# Mutating a minibinder against putative methyltransferase YcgJ

Target, YcgJ: MTTHTGRDTASANSAQSAIWNGAVGRHWAEHHTRYDAMLAGVNDALFQAAAITDCDRVLDIGCGTGATTREAARRTPNGHAVGVDISAPLLARARSATDAEGVRNVSYELGDAQTHAFPKAGYDVAVSRGGVMFFADHRAAFTNVARALRPGGRLAFICPQTPGPDSHEARVMTLFQSLLDEETEGTDLTRGTATTGTTDGTNAPGAPRAPRSDASNARGAMTSLAEPVAIRRALAGFSSVRTAAVRIAAHWGKDPAAAVEFVLSRTPDRAVPGATRDRLARAFEPYASPSGIRVPASVWLVTAVRPH

Starting binder: SELLKELYELMLIMGKGFADDEEYEEFKELIEKLMKAKTRRERRRIIRDFLKNTDSEHLRFFVQFFMMFFPFIFDD

All structures and binding outcomes here were computed, not measured.

## Round 1: H to L at position 58, F to L at position 74

Binder H58, in helix 4, hydrogen-bonded to target E227, while loop residue F74 grazed target R266. The mutations were predicted to be detrimental relative to the starting template. L58 only brushed target T162, and L74 found no lasting partner. Leucine's side chain cannot hydrogen-bond, which probably contributed.

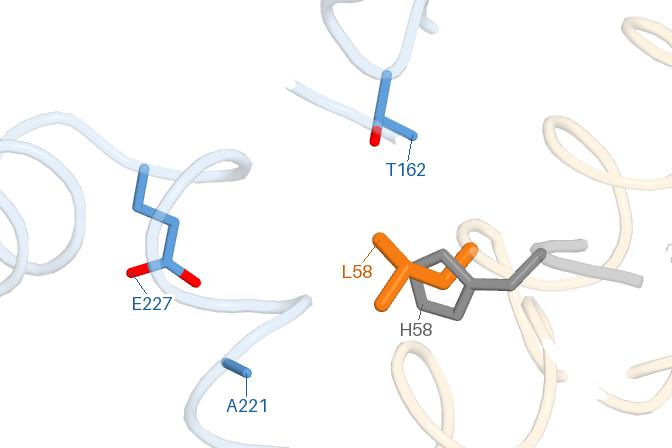
H (gray) to L (orange) at position 58, with target T162, A221 and E227 in blue. Only one of the repeated predictions is pictured each time, with dashes for its possible hydrogen bonds; the text follows the consensus of the predictions, so the two can differ.

## Round 2: M to V at position 14, R to S at position 48

Binder M14 (helix 1) touched target F134, and R48 (helix 3) lay against target L180 and D181. Predicted affinity fell. In a shifted pose, V14 kept its partner, while S48 hydrogen-bonded to target D181 but lost L180. The shorter side chains may have filled the interface less well.

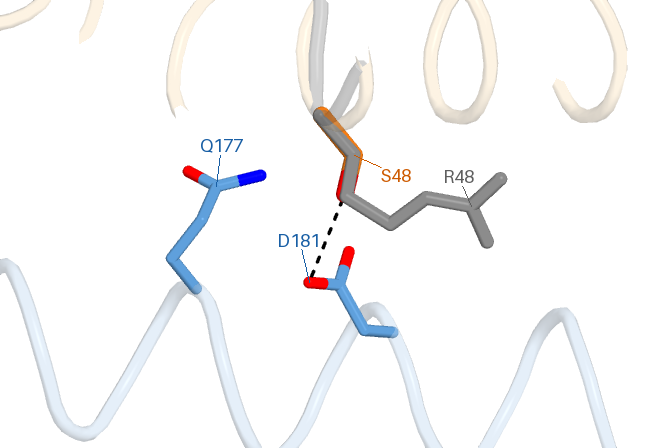
R to S at position 48 near target Q177 and D181, with the old binder overlaid on the new pose.

## Round 3: E to M at position 6, F to L at position 70

Binder E6 (helix 1) hydrogen-bonded to the target backbone at A23 and V24, and loop residue F70 touched target W28. So mutated, the binder was expected to bind far less strongly. No reliable pose emerged, though losing the carboxylate's hydrogen bonds was a plausible cause.

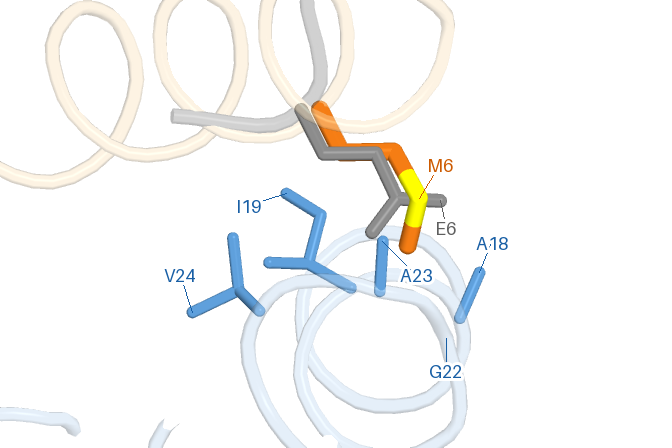
E to M at position 6, overlaid on the earlier pose near target G22, A23 and V24.

## Round 4: E to W at position 2, E to M at position 6

Both binder glutamates rested against target A23. With them replaced, predicted binding was much poorer. The pose moved, W2 had no stable contact, and M6 lay against target S14 and A15, suggesting that helix 1 had lost an anchor.

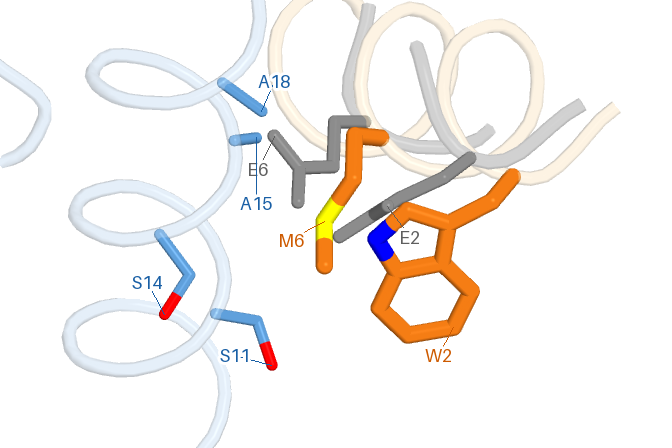
E to W at position 2 and E to M at position 6 near target S14 and A15, with the old binder overlaid on the new pose.

## Round 5: R to N at position 44, D to E at position 55

Binder R44 (helix 3) touched target L180 and P268 and salt-bridged E183; loop residue D55 skimmed target R209 and R212. The variant was modelled as a weaker binder than the template. The pose shifted, and N44 hydrogen-bonded to the target's T267 backbone, perhaps a poor trade for a charge pair.

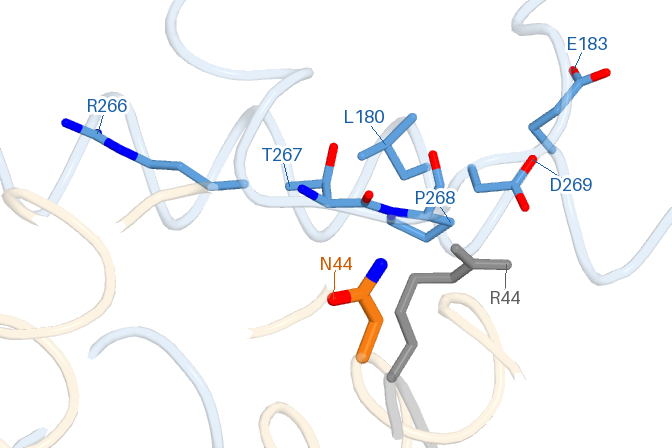
R to N at position 44 near target E183, T267 and P268.

## Round 6: F to N at position 18, F to W at position 61

Binder F18 (helix 1) touched target A226, and F61 (helix 4) lined the target's P160–P163 loop. Predicted binding stayed about level, and the template was kept. In a shifted pose, N18 met target S224 and formed a backbone hydrogen bond with M222. W61 kept most of the loop contact, apparently an adequate aromatic substitute here.

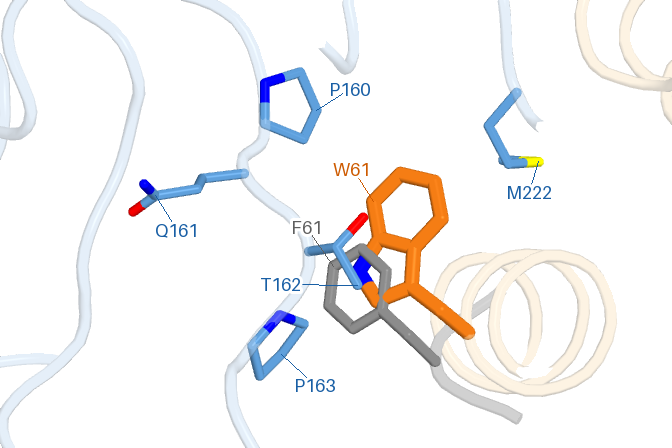
F to W at position 61 near target P160–P163.

## Round 7: M to F at position 14, Q to F at position 64

Binder M14 touched target F134, and Q64 (helix 4) touched target M173. The pair was predicted to be beneficial and entered the template. Both rings kept those partners, with F14 adding target M133 and F64 adding target F176. Fuller hydrophobic packing probably helped, though neither mutation was tested alone.

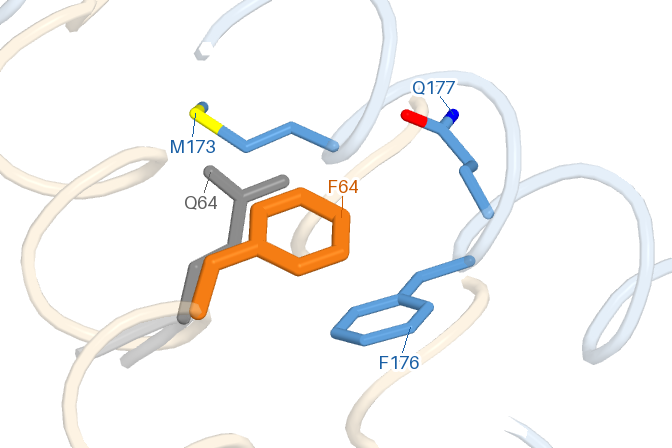
Q to F at position 64 near target M173, F176 and Q177.

## Round 8: K to Y at position 16, F to E at position 69

Binder K16 (helix 1) had no regular partner, while F69 (helix 4) nestled among target W28, Y35, M38 and L39. The mutations were predicted to reduce affinity sharply. No dependable pose resulted, but putting a charge into that hydrophobic pocket was the likelier cause.

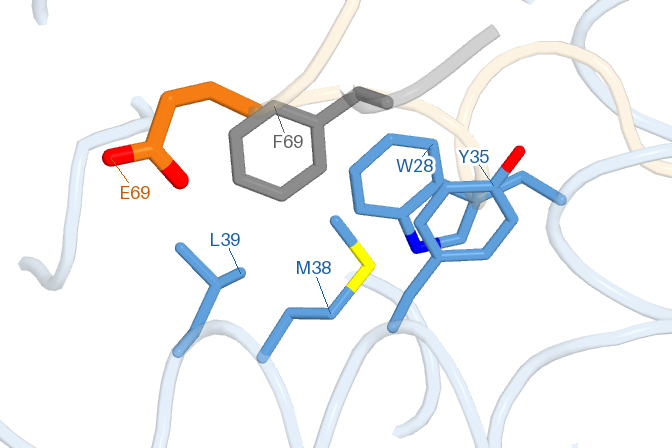
F to E at position 69, overlaid on the earlier pose among target W28, Y35, M38 and L39.

## Round 9: K to A at position 16, F to N at position 18

Of binder K16 and F18, only the latter steadily touched the target, at A226. This variant was expected to bind much less strongly. It could not be placed reliably, so contacts offered no explanation, and N18 had been tolerated in round 6.

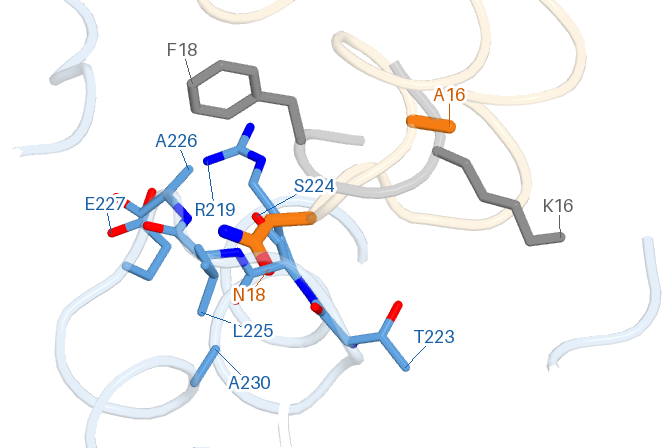
K to A at position 16 and F to N at position 18, overlaid on the earlier pose near target T223–E227.

## Round 10: E to H at position 6, F to I at position 18

Binder E6 held the target's A23 and V24 backbone, and F18 touched target A226. Modelled binding was poorer. H6 retained only target I19, while I18 traded its packing for a backbone hydrogen bond to target S224. Histidine apparently could not replace the carboxylate.

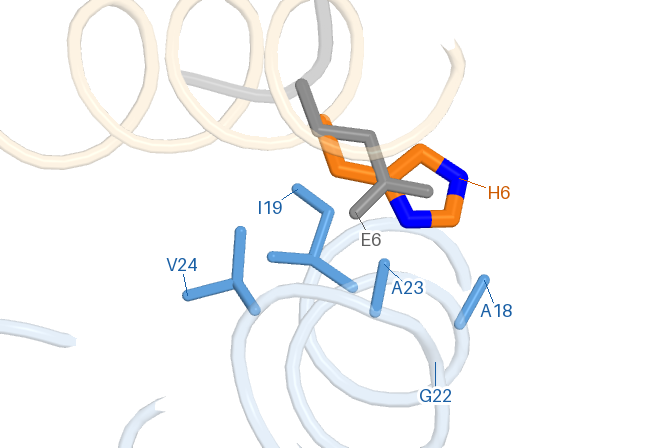
E to H at position 6 near target I19, A23 and V24.

## Round 11: F to N at position 18, E to Y at position 57

Binder F18 leaned on target A226, and E57 (helix 4) grazed target T162. The variant was predicted to be a stronger binder and became the template. Y57 lay across target T162, G164, P165 and P208, hydrogen-bonding to G164's backbone, and N18 bonded to the target's M133 backbone. Aromatic rings pack well against prolines, so tyrosine plausibly helped, but its effect was not isolated.

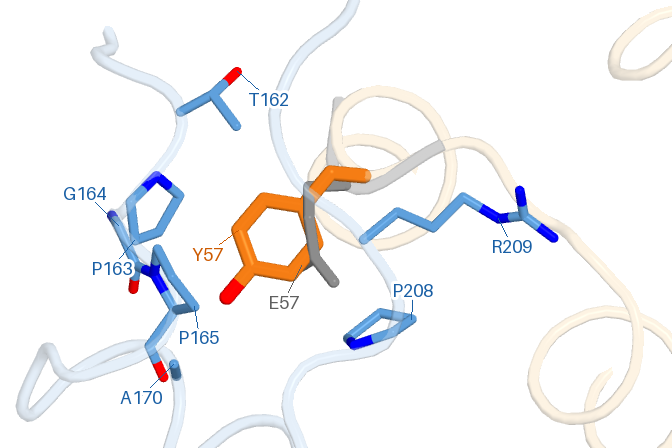
E to Y at position 57 near target T162, G164, P165 and P208.

## Round 12: E to F at position 6, M to F at position 68

Binder E6 still bonded to target A23 and V24, while M68 (helix 4) touched target F176, W252 and F262. Predicted binding went down steeply. F6 met target A18 and I19 without those bonds, and F68 added target Y35 and M38. Lost hydrogen bonds, or crowding at position 68, may have outweighed the extra packing.

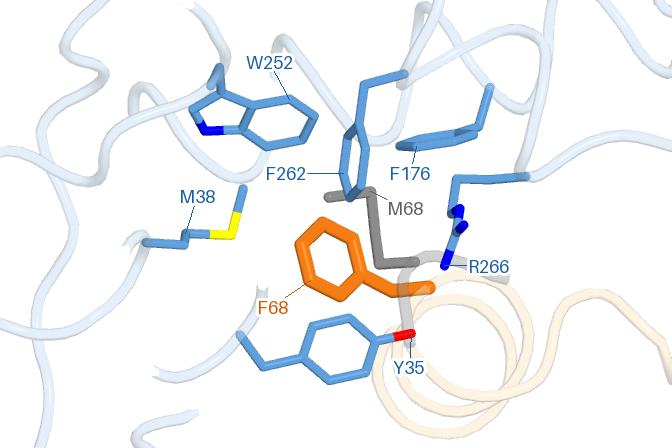
M to F at position 68 among target Y35, M38, F176, W252 and F262.

## Round 13: G to K at position 17, F to W at position 61

Binder G17 (helix 1) skimmed target H138, T223 and S224, and F61 lined target P160–P163. The pair was predicted to be roughly neutral and was not kept. K17 touched target F134 and hydrogen-bonded to the F135, A136 and S224 backbone, while W61 traded target P160 and Q161 for M173. Losses elsewhere, including binder K52's salt bridge to target D181, may have offset the gains.

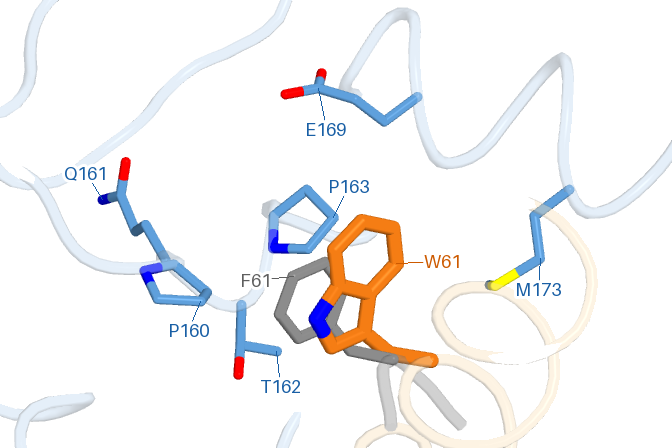
F to W at position 61 near target P160–P163 and M173.

## Round 14: E to Q at position 6, K to A at position 16

Binder E6 gripped the target's A23 and V24 backbone, and K16 had no lasting contact. Computed binding was poorer. Q6 kept those hydrogen bonds and A16 stayed free. Glutamate's charge may have mattered, since it suits the start of a helix, but an effect from position 16 could not be excluded.

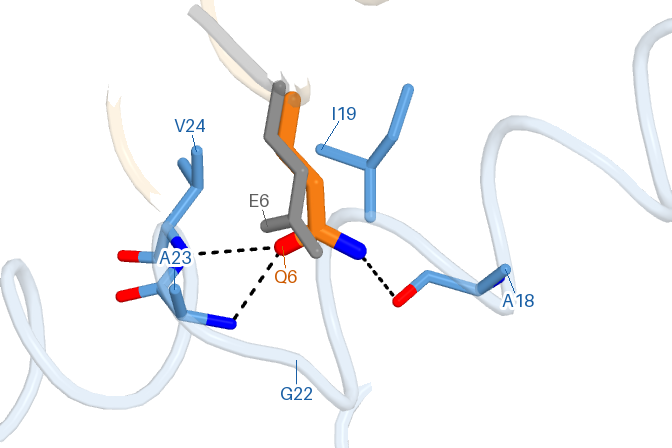
E to Q at position 6 near target A18, A23 and V24.

## Round 15: I to F at position 13, F to W at position 61

Binder I13 (helix 1) touched target A15 and Q16, and F61 covered target P160–P163. The mutant was expected to bind less strongly. F13 exchanged target A15 for F134 and A136, and W61 lost target P160 and Q161. Earlier W61 variants had been about neutral, casting some suspicion on the bulkier F13.

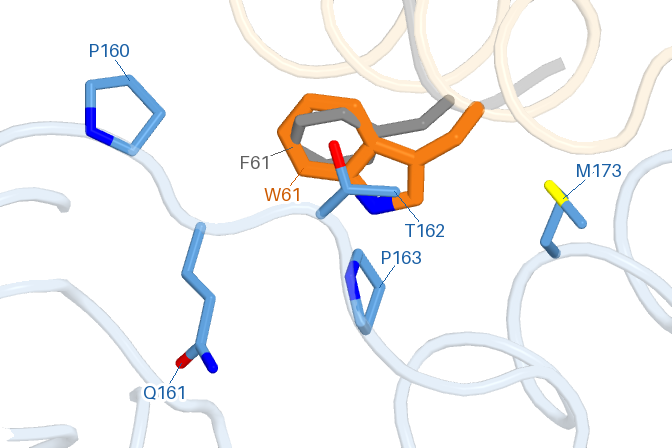
F to W at position 61 beside target P160–P163 and M173.

## Round 16: D to K at position 55, Y to P at position 57

Binder D55 grazed target R209, while Y57 spanned target T162, G164, P165 and P208. The mutations were predicted to reduce affinity. K55 only brushed target A207, as P57 did target T162. Losing tyrosine's packing and hydrogen bond was the likely cost.

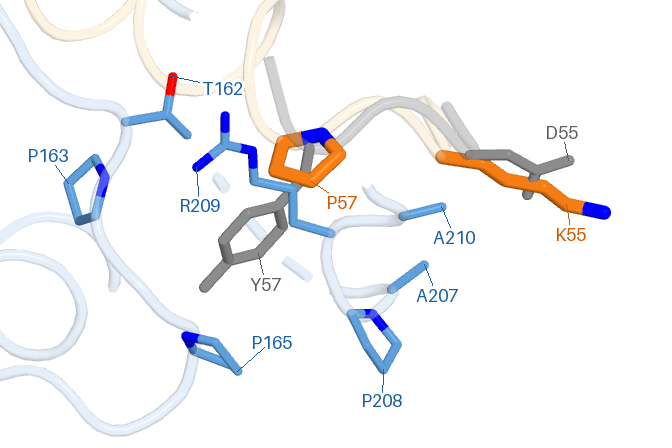
D to K at position 55 and Y to P at position 57 near target T162, P165, A207 and P208.

## Round 17: L to R at position 7, E to V at position 22

Binder L7 (helix 1) skimmed target V24, and E22 (helix 2) salt-bridged target R212. The variant was modelled as a far weaker binder. V22 lost the bridge, R7 gained nothing, and binder L3 and E6 lost packing around target G22–V24. Either disturbance could have been responsible.

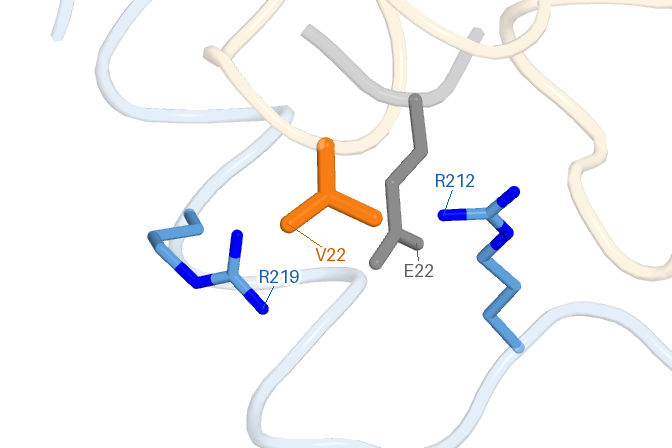
E to V at position 22 near target R212 and R219.

## The best design and what YcgJ wants

The round 11 template, carrying F14, N18, Y57 and F64, had the best predicted binding and a confidently modelled interface.

Final binder: SELLKELYELMLIFGKGNADDEEYEEFKELIEKLMKAKTRRERRRIIRDFLKNTDSYHLRFFVFFFMMFFPFIFDD

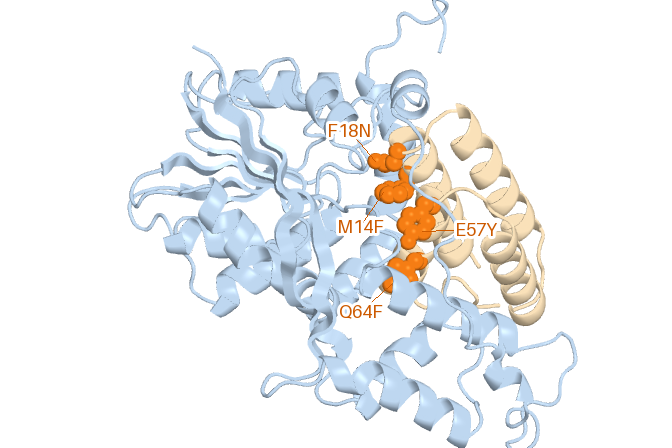
The final complex, with the target pale blue, the binder pale orange and mutated side chains as orange spheres.

The predictions favored aromatic binder residues on hydrophobic target patches: F14 on M133 and F134, F64 on M173 and F176, F69 in the W28/Y35 pocket, and Y57 and F61 along the P160–P165 loop. They also favored keeping binder E6 against the target's A23 and V24 backbone, M68 beside target W252, and the salt bridges from binder E22 and R44 to target R212 and E183, respectively.

They argued against replacing binder E6, putting charge at position 69, shortening R44 or R48, or removing H58's hydrogen bond. Extra bulk did not reliably help, and N18 appeared in better, neutral and far worse variants. Because mutations came in pairs, each single-position preference remained an inference.